# A minibinder on the surface of a Porphyromonas DUF4377 protein

The binder covers a patch of strands and loops on its target, a DUF4377 domain-containing protein from Porphyromonas. Aromatic and aliphatic side chains lie there among charged groups and stretches of backbone available for hydrogen bonding. The binder is a helical protein of 94 residues. All structures and binding effects described here come from computation, and none has been measured.

Target sequence: MNNTIEEDWTEDITILVASDIVDFYPFENNGIPTKGIKVKEESDKVWKSLPVTFIAGFNYESGYEYKLQVLKNHLARHPMDGLAYSYSLKEIIYKKKVVNIP

Starting binder: SDEELAEFFFAAAEDDEEFREYAEAIFKAIARLLAEEAPHLSEKNRRRIFGHFNFFMINAFNDGMPIDEAAKLLRKRFKRVLKKILKEEAAEQQ

Predicted complex (target, then binder):
Amino acid sequence: MNNTIEEDWTEDITILVASDIVDFYPFENNGIPTKGIKVKEESDKVWKSLPVTFIAGFNYESGYEYKLQVLKNHLARHPMDGLAYSYSLKEIIYKKKVVNIP
Amino acid sequence: SDEELAEFFFAAAEDDEEFREYAEAIFKAIARLLAEEAPHLSEKNRRRIFGHFNFFMINAFNDGMPIDEAAKLLRKRFKRVLKKILKEEAAEQQ
């Protein structure tokens, strides 16, 4: 029998944020991209794109790469096209300007 | 084409061989489902489907979901996503 009752739960994690604004393609925006950031949890293998406003309390500045400590909230219920989690900023561990080469 | 859409989204992929094999399997499954279930779907809506499942795939992979489990969830979600898109297309013709 499947466990049909799940609860939200939280953990503190470290994530990396890349220096370049990218296109993010939300399903509900009818194919129109919005501004996004590339992030990777320190324990993950693959970078992912998220809306630029996804990390609560974090004011992303293009041209910088970051390492952040965030509270990750794992959502028991989420929209079909949404993520199963959210991020809230706890601390900017570092913020480093990246020299762009044209 | 569906192959060009897969490459567009896959081009953001890491150089990790395990992920690339995972991603190839997922995108092949999407292309097959589109050919079988919605061969005449617009390019715009094909792009929406590939983008959605690229997002799904990355999260599933990072969560350690076995490819067999991901494929089962993909097929179920594909039916829901396609139904939503077809409903939108019908409403646009009204």
């Amino acid at each position: 029998m499947n466990n049909t009752i799940e609860e939200d739960w939280t953990e503190d994690i470290t994530i990396l944020v890349a220096s370049d604004i990218v296109d993010f393609y939300p399903f509900e925006n009818n194919g129109i991209p919005t501004k996004g950031i590339k992030v990777k949890e320190e324990s993950d293998k693959v970078w992912k794109s998220l809306p630029v406003t996804f990390i609560a309390g974090f004011n992303y500045e293009s041209g910088y790469e970051y390492k952040l400590q965030v509270l990750k909230n794992h959502l028991a219920r989420h929209p079909m096209d949404g993520l199963a989690y959210s991020y809230s900023l706890k601390e900017i561990i570092y913020k480093k300007k990246v020299v762009n080469i044209p | 084409s569906d192959e060009e859409l897969a490459e567009f989204f896959f081009a953001a992929a890491e150089d990790d061989e395990e992920f690339r094999e995972y991603a190839e399997a997922i995108f092949k499954a999407i292309a097959r489902l589109l050919a079988e279930e919605a061969p005449h779907l617009s390019e715009k809506n094909r792009r929406r489907i590939f983008g959605h499942f690229n997002f799904f795939m990355i999260n599933a992979f990072n969560d350690g979901m076995p490819i067999d489990e991901a494929a089962k969830l993909l097929r179920k979600r594909f039916k829901r996503v396609l139904k939503k898109i077809l409903k939108e297309e019908a409403a646009e013709q009204q």

Each variant is made from, and compared with, the current lead, meaning the best design so far.

## The rim and the third helix

The first variant puts methionine in place of both Ala12 and Ile85, and predicted affinity is about the same. Binder Met12, in a loop, reaches target Tyr25, while Met85 rests on target Phe27 as isoleucine did. Elsewhere, binder Glu14 gains a salt bridge to target Lys38 and Phe55 loses target Phe24, so gains and losses may cancel. Neither edit is kept.

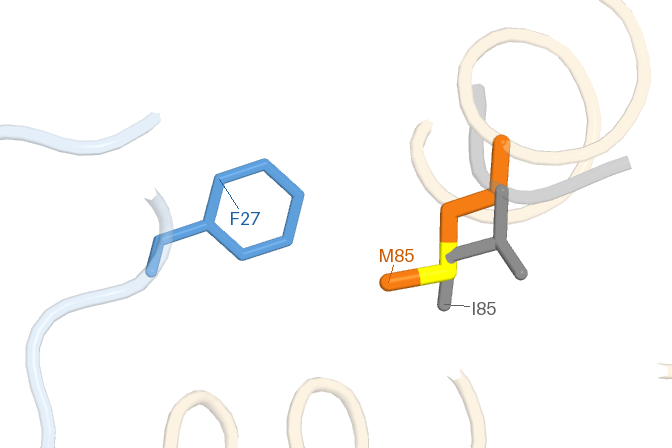
Methionine in place of Ile85 beside target Phe27, with the old side chain gray, the new one orange and the target blue. These views use one predicted model apiece and draw its polar contacts as dashes; the description keeps to bonds found in a majority of the models.

Asparagine in place of Ala12, with phenylalanine in place of His52, is predicted to strengthen binding. Asn12 finds no steady partner. Position 52, on helix 3, keeps target Asp81 and trades Phe27 for Met80. A nonpolar ring suits methionine and may explain the gain, although the edits are not tested separately. Both enter the current lead.

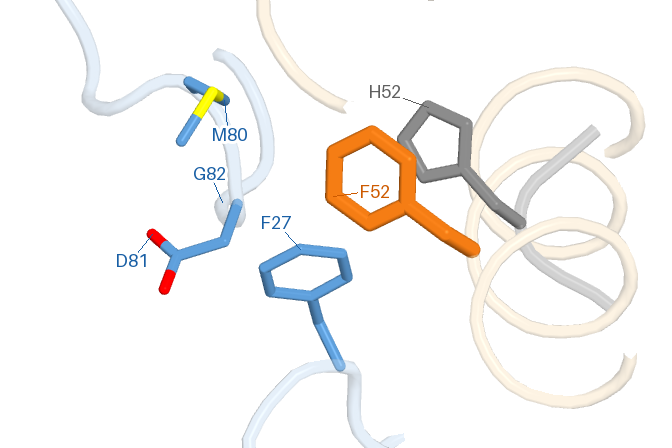
Phenylalanine in place of His52, with target Phe27, Met80, Asp81 and Gly82.

With leucine in place of Asn62, the binder is far less likely to bind, by the model. Asn62, on helix 3, lies against target Asp44 and hydrogen bonds to the backbone of Lys45 and Val46. The variant cannot be placed reliably on the target, so its contacts are unknown. Leucine's side chain cannot form those bonds, which is the likely cost. Asn62 stays.

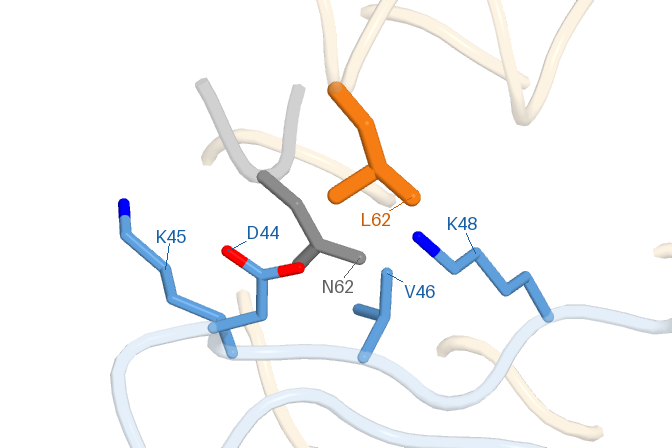
Leucine in place of Asn62, with target Asp44, Lys45, Val46 and Lys48.

## The flanking helices and the central patch

Isoleucine in place of Phe8 gives higher predicted affinity and is carried forward. Both side chains reach from helix 1 to target Tyr25, and neighboring binder Phe9 loses its contact with that ring. The contacts do not explain the improvement.

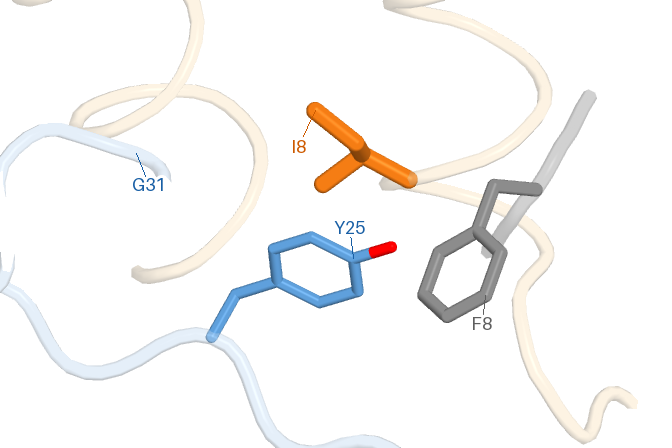
Isoleucine in place of Phe8 near target Tyr25 and Gly31, with the old binder overlaid on the new pose.

On helix 4, leucine in place of Val81 is predicted to strengthen binding. In the current lead, valine touches only target Phe27, whereas leucine also reaches Met80 and Asp81. Its extra carbon probably helps it span these two target loops. Leu81 is kept.

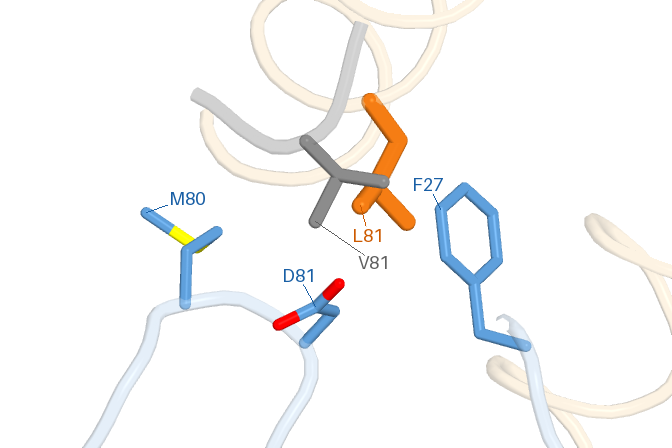
Leucine in place of Val81, with target Phe27, Met80 and Asp81.

The next variant has glutamine in place of Glu4, arginine in place of Ile8 and methionine in place of Phe55, and its predicted affinity is lower. Position 4 stays off the target, and Arg8 still meets target Tyr25. Met55, on helix 3, keeps target Leu83 but loses Leu50. Binder Arg47 also leaves target Gly31, while Ile58 gains target Val46. Poorer packing against the leucines is one possible cause, and all three edits are dropped.

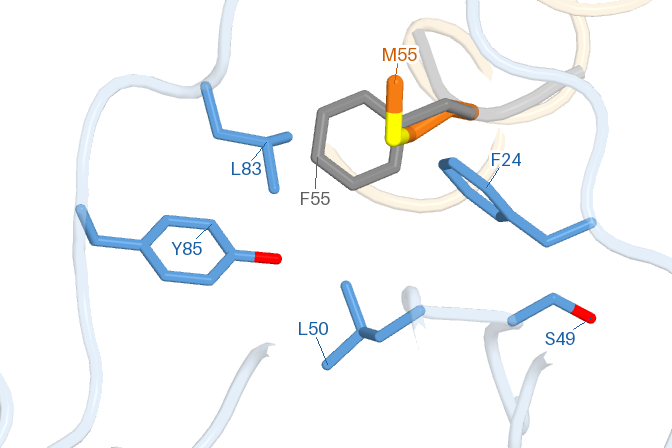
Methionine in place of Phe55, with target Phe24, Leu50, Leu83 and Tyr85.

Arginine in place of Glu7 leaves predicted affinity essentially unchanged. Neither residue at this helix 1 position touches the target steadily, which may be why reversing the charge matters little. The current lead stands.

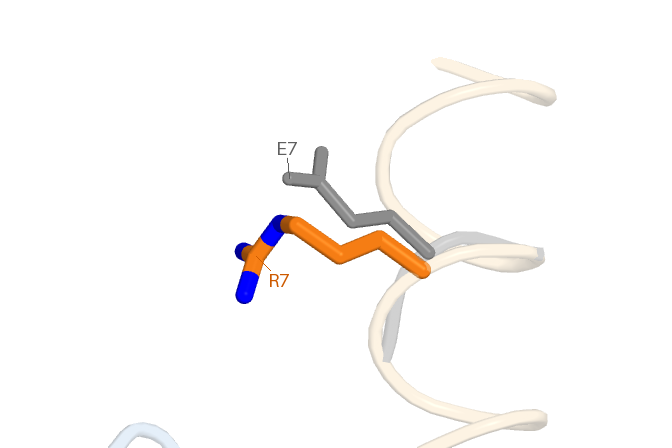
Arginine in place of Glu7, with no target residue near enough to draw.

## The loop after the first helix

Aspartate in place of Asn12, with threonine in place of both Ile30 and Ile58, is predicted to weaken binding. Asn12 only grazes target Lys38, whereas Asp12 hydrogen bonds to target Ser49. Thr58, on helix 3, exchanges packing on target Lys48 for glancing contact with it and Val46. Position 30, on helix 2, is off the interface either way. Losing two nonpolar side chains may outweigh the new bond, and none of the edits is kept.

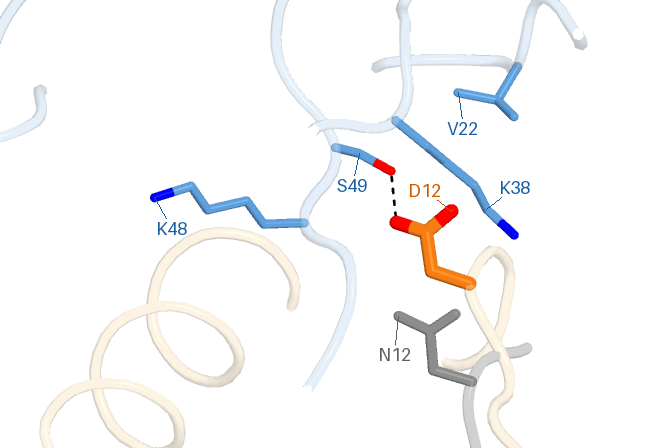
Aspartate in place of Asn12 near target Lys38, Lys48 and Ser49, with the old binder overlaid on the new pose.

With glutamine in place of Ala11, the binder is about as likely to bind, by the model. Alanine has no steady partner, while glutamine hydrogen bonds to the backbone of target Asp23. Such a bond may merely replace one with water. Ala11 stays.

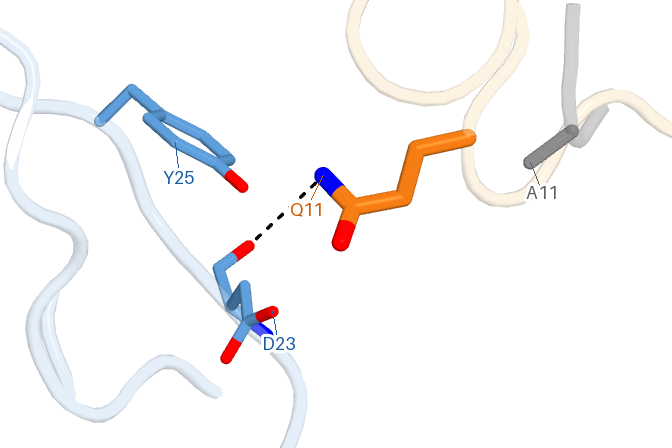
Glutamine in place of Ala11, with target Asp23 and Tyr25.

Phenylalanine in place of Glu4, leucine in place of Asn12 and threonine in place of Arg77 together give much lower predicted affinity. Position 4 still touches nothing on the target. Position 12 loses its light contact with target Lys38, as does position 77, on helix 4, with target His78 and Met80. Meanwhile, binder Phe52 and Ile58 gain target Phe27 and Val46, respectively. These small shifts do not account for so large a fall. The variant is discarded.

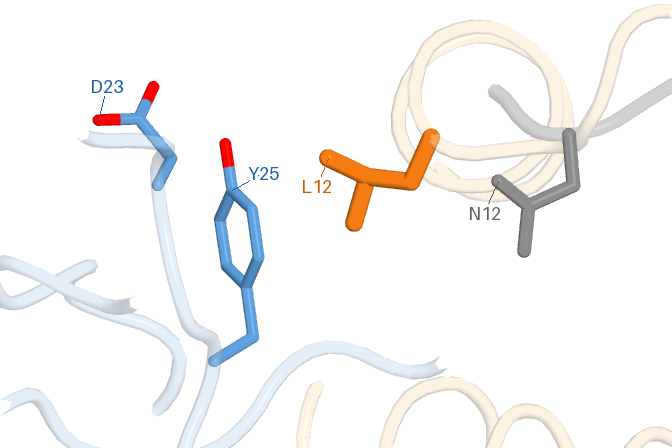
Leucine in place of Asn12 near target Asp23 and Tyr25, with the old binder overlaid on the new pose.

## Along the third helix

A variant with aspartate in place of Phe19, alanine in place of Gly51 and leucine in place of Phe55 shows little change in predicted affinity. Position 19, on helix 2, stays against target Val46. Ala51 meets target Tyr25 more fully than glycine does, and Leu55 adds target Lys48 to Leu50 and Leu83. Among other shifts, binder Lys44 gains a hydrogen bond to target Asn30, while Ile8 and Arg47 lose target Tyr25 and Gly31. The effects may offset one another, and the current lead is retained.

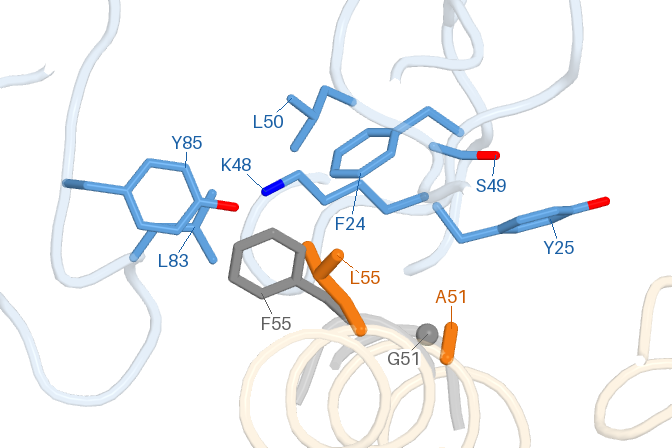
Leucine in place of Phe55 and alanine in place of Gly51, with target Tyr25, Lys48, Leu50 and Leu83.

Asparagine in place of Arg47 makes binding less likely, by the model. Arginine lies against target Gly31, while the shorter asparagine only brushes target Tyr25. The position seems to need enough hydrocarbon to pack against this loop, so the edit is dropped.

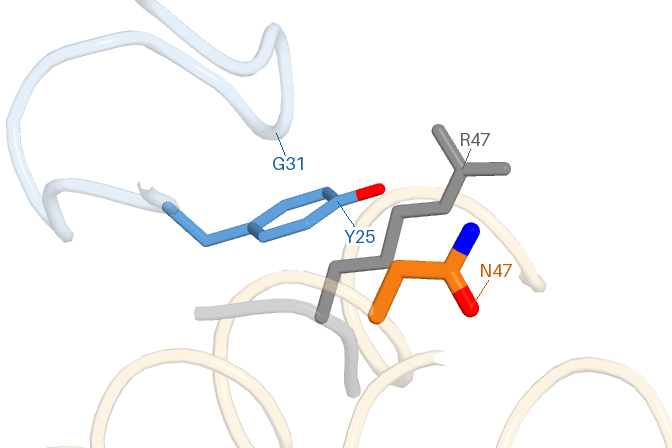
Asparagine in place of Arg47, with target Tyr25 and Gly31.

With threonine in place of both Arg48 and Ile85, predicted affinity is lower. Arg48 hydrogen bonds to the backbone of target Phe27 and lies against Phe27 and Asn30. Thr48 still touches Phe27, but loses Asn30 and bonds to the backbone of target Gly31 instead. Thr85, on helix 4, hardly reaches Phe27. Either edit could loosen the hold on that residue, and neither is kept.

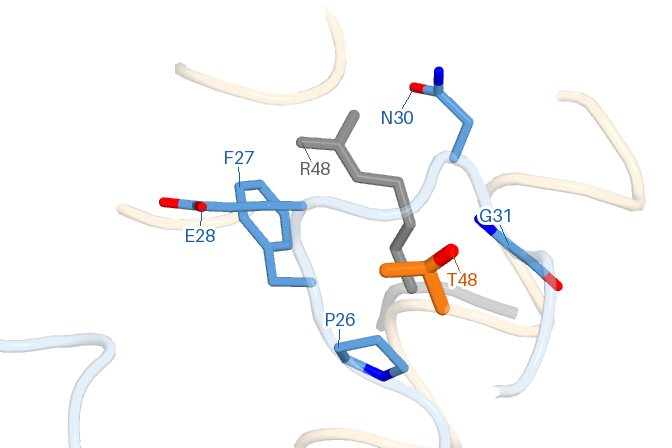
Threonine in place of Arg48, with target Phe27, Asn30 and Gly31.

Arginine in place of Glu7, paired with leucine in place of Phe55, is predicted to strengthen binding. Arg7 remains off the target. Leu55 keeps target Leu50 and Leu83 and adds Phe24 and Lys48, while binder Ile58 gains target Val46. Since Arg7 alone changes little, the fit of the branched leucine is the likelier cause, perhaps masked earlier by Asp19 or Ala51. Both edits join the current lead.

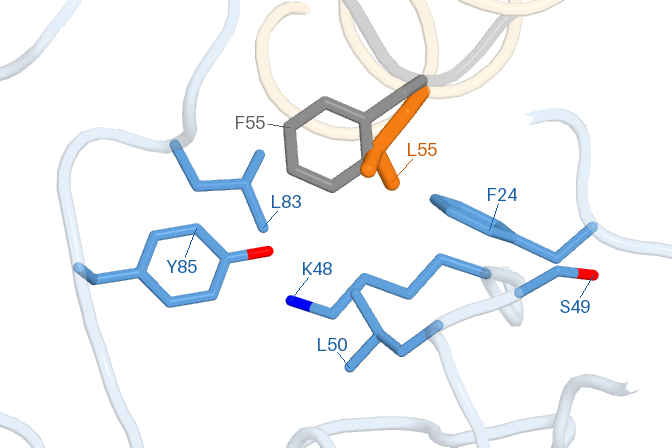
Leucine in place of Phe55, with target Phe24, Lys48, Leu50 and Leu83.

Leucine in place of Phe19, asparagine in place of Lys44 and isoleucine in place of Arg47 make binding more likely, by the model. Leu19 stays on target Val46, and position 44 goes from touching target Asn30 to hydrogen bonding with its backbone. Ile47 gives up the bond that arginine now makes to the backbone of target Gly31, but rests on both Gly31 and Tyr25, suggesting that packing matters more here than charge. Other contacts shift too, with binder Asn12 moving from target Lys38 to Trp47. No single edit can be credited, and all three are kept.

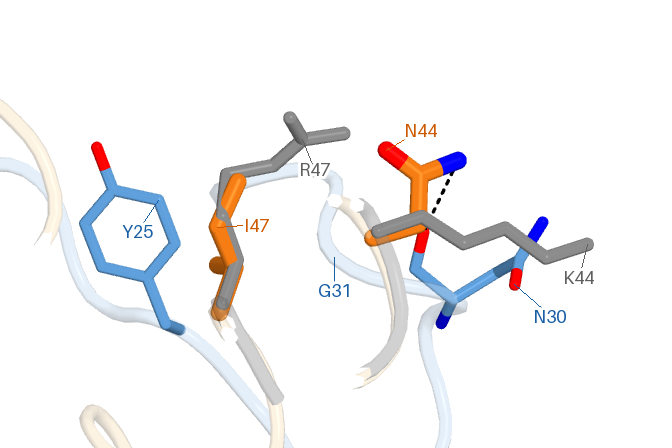
Isoleucine in place of Arg47 and asparagine in place of Lys44, with target Tyr25, Asn30 and Gly31.

Leucine in place of Ile47, with tyrosine in place of Arg48, is predicted to weaken binding greatly. Leu47 loses target Gly31 and only skims Tyr25. Tyr48 lies on target Pro26 and Phe27, but lacks arginine's backbone bond and its contact with target Asn30. Binder Asn12 and Asp16 also lose contacts, though Ile58 and Asn59 gain some. A poorer fit to the target's Phe27 loop is a plausible cause, and both edits are dropped.

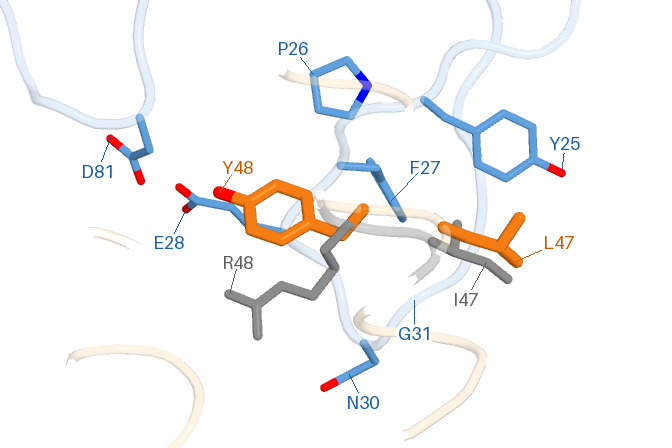
Tyrosine in place of Arg48 and leucine in place of Ile47, with target Tyr25, Pro26, Phe27, Asn30 and Gly31.

## The whole interface

The best design carries Arg7, Ile8, Asn12, Leu19, Asn44, Ile47, Phe52, Leu55 and Leu81, and its predicted affinity is far higher than that of the starting binder.

Final binder: SDEELARIFFANAEDDEELREYAEAIFKAIARLLAEEAPHLSENNRIRIFGFFNLFMINAFNDGMPIDEAAKLLRKRFKRLLKKILKEEAAEQQ

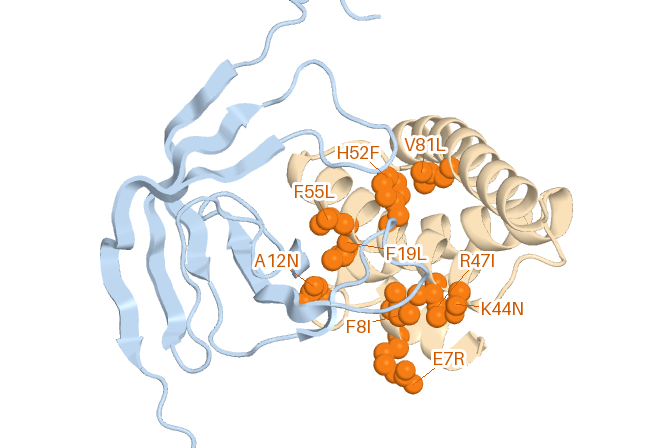
The final complex, with the target pale blue, the binder pale orange and side chains that differ from the start as orange spheres.

The predictions favor nonpolar packing along binder helices 3 and 4. Leucine at 55 fits the target's Phe24, Leu50 and Leu83 patch, while leucine at 81 and isoleucine at 85 cover target Phe27. Isoleucines at 8 and 47 meet target Tyr25, and phenylalanine at 52 rests on target Asp81. The predictions also favor polar side chains that bond to the target's backbone, most clearly asparagine at 62 and probably arginine at 48.

They argue against leucine at 62 and a short polar residue at 47. With less certainty, because the edits come in groups, they also disfavor replacing Arg48, threonine at 58 or 85, and methionine at 55. An added hydrogen bond or a reversed charge at the binder's rim is not, on its own, enough to raise predicted affinity.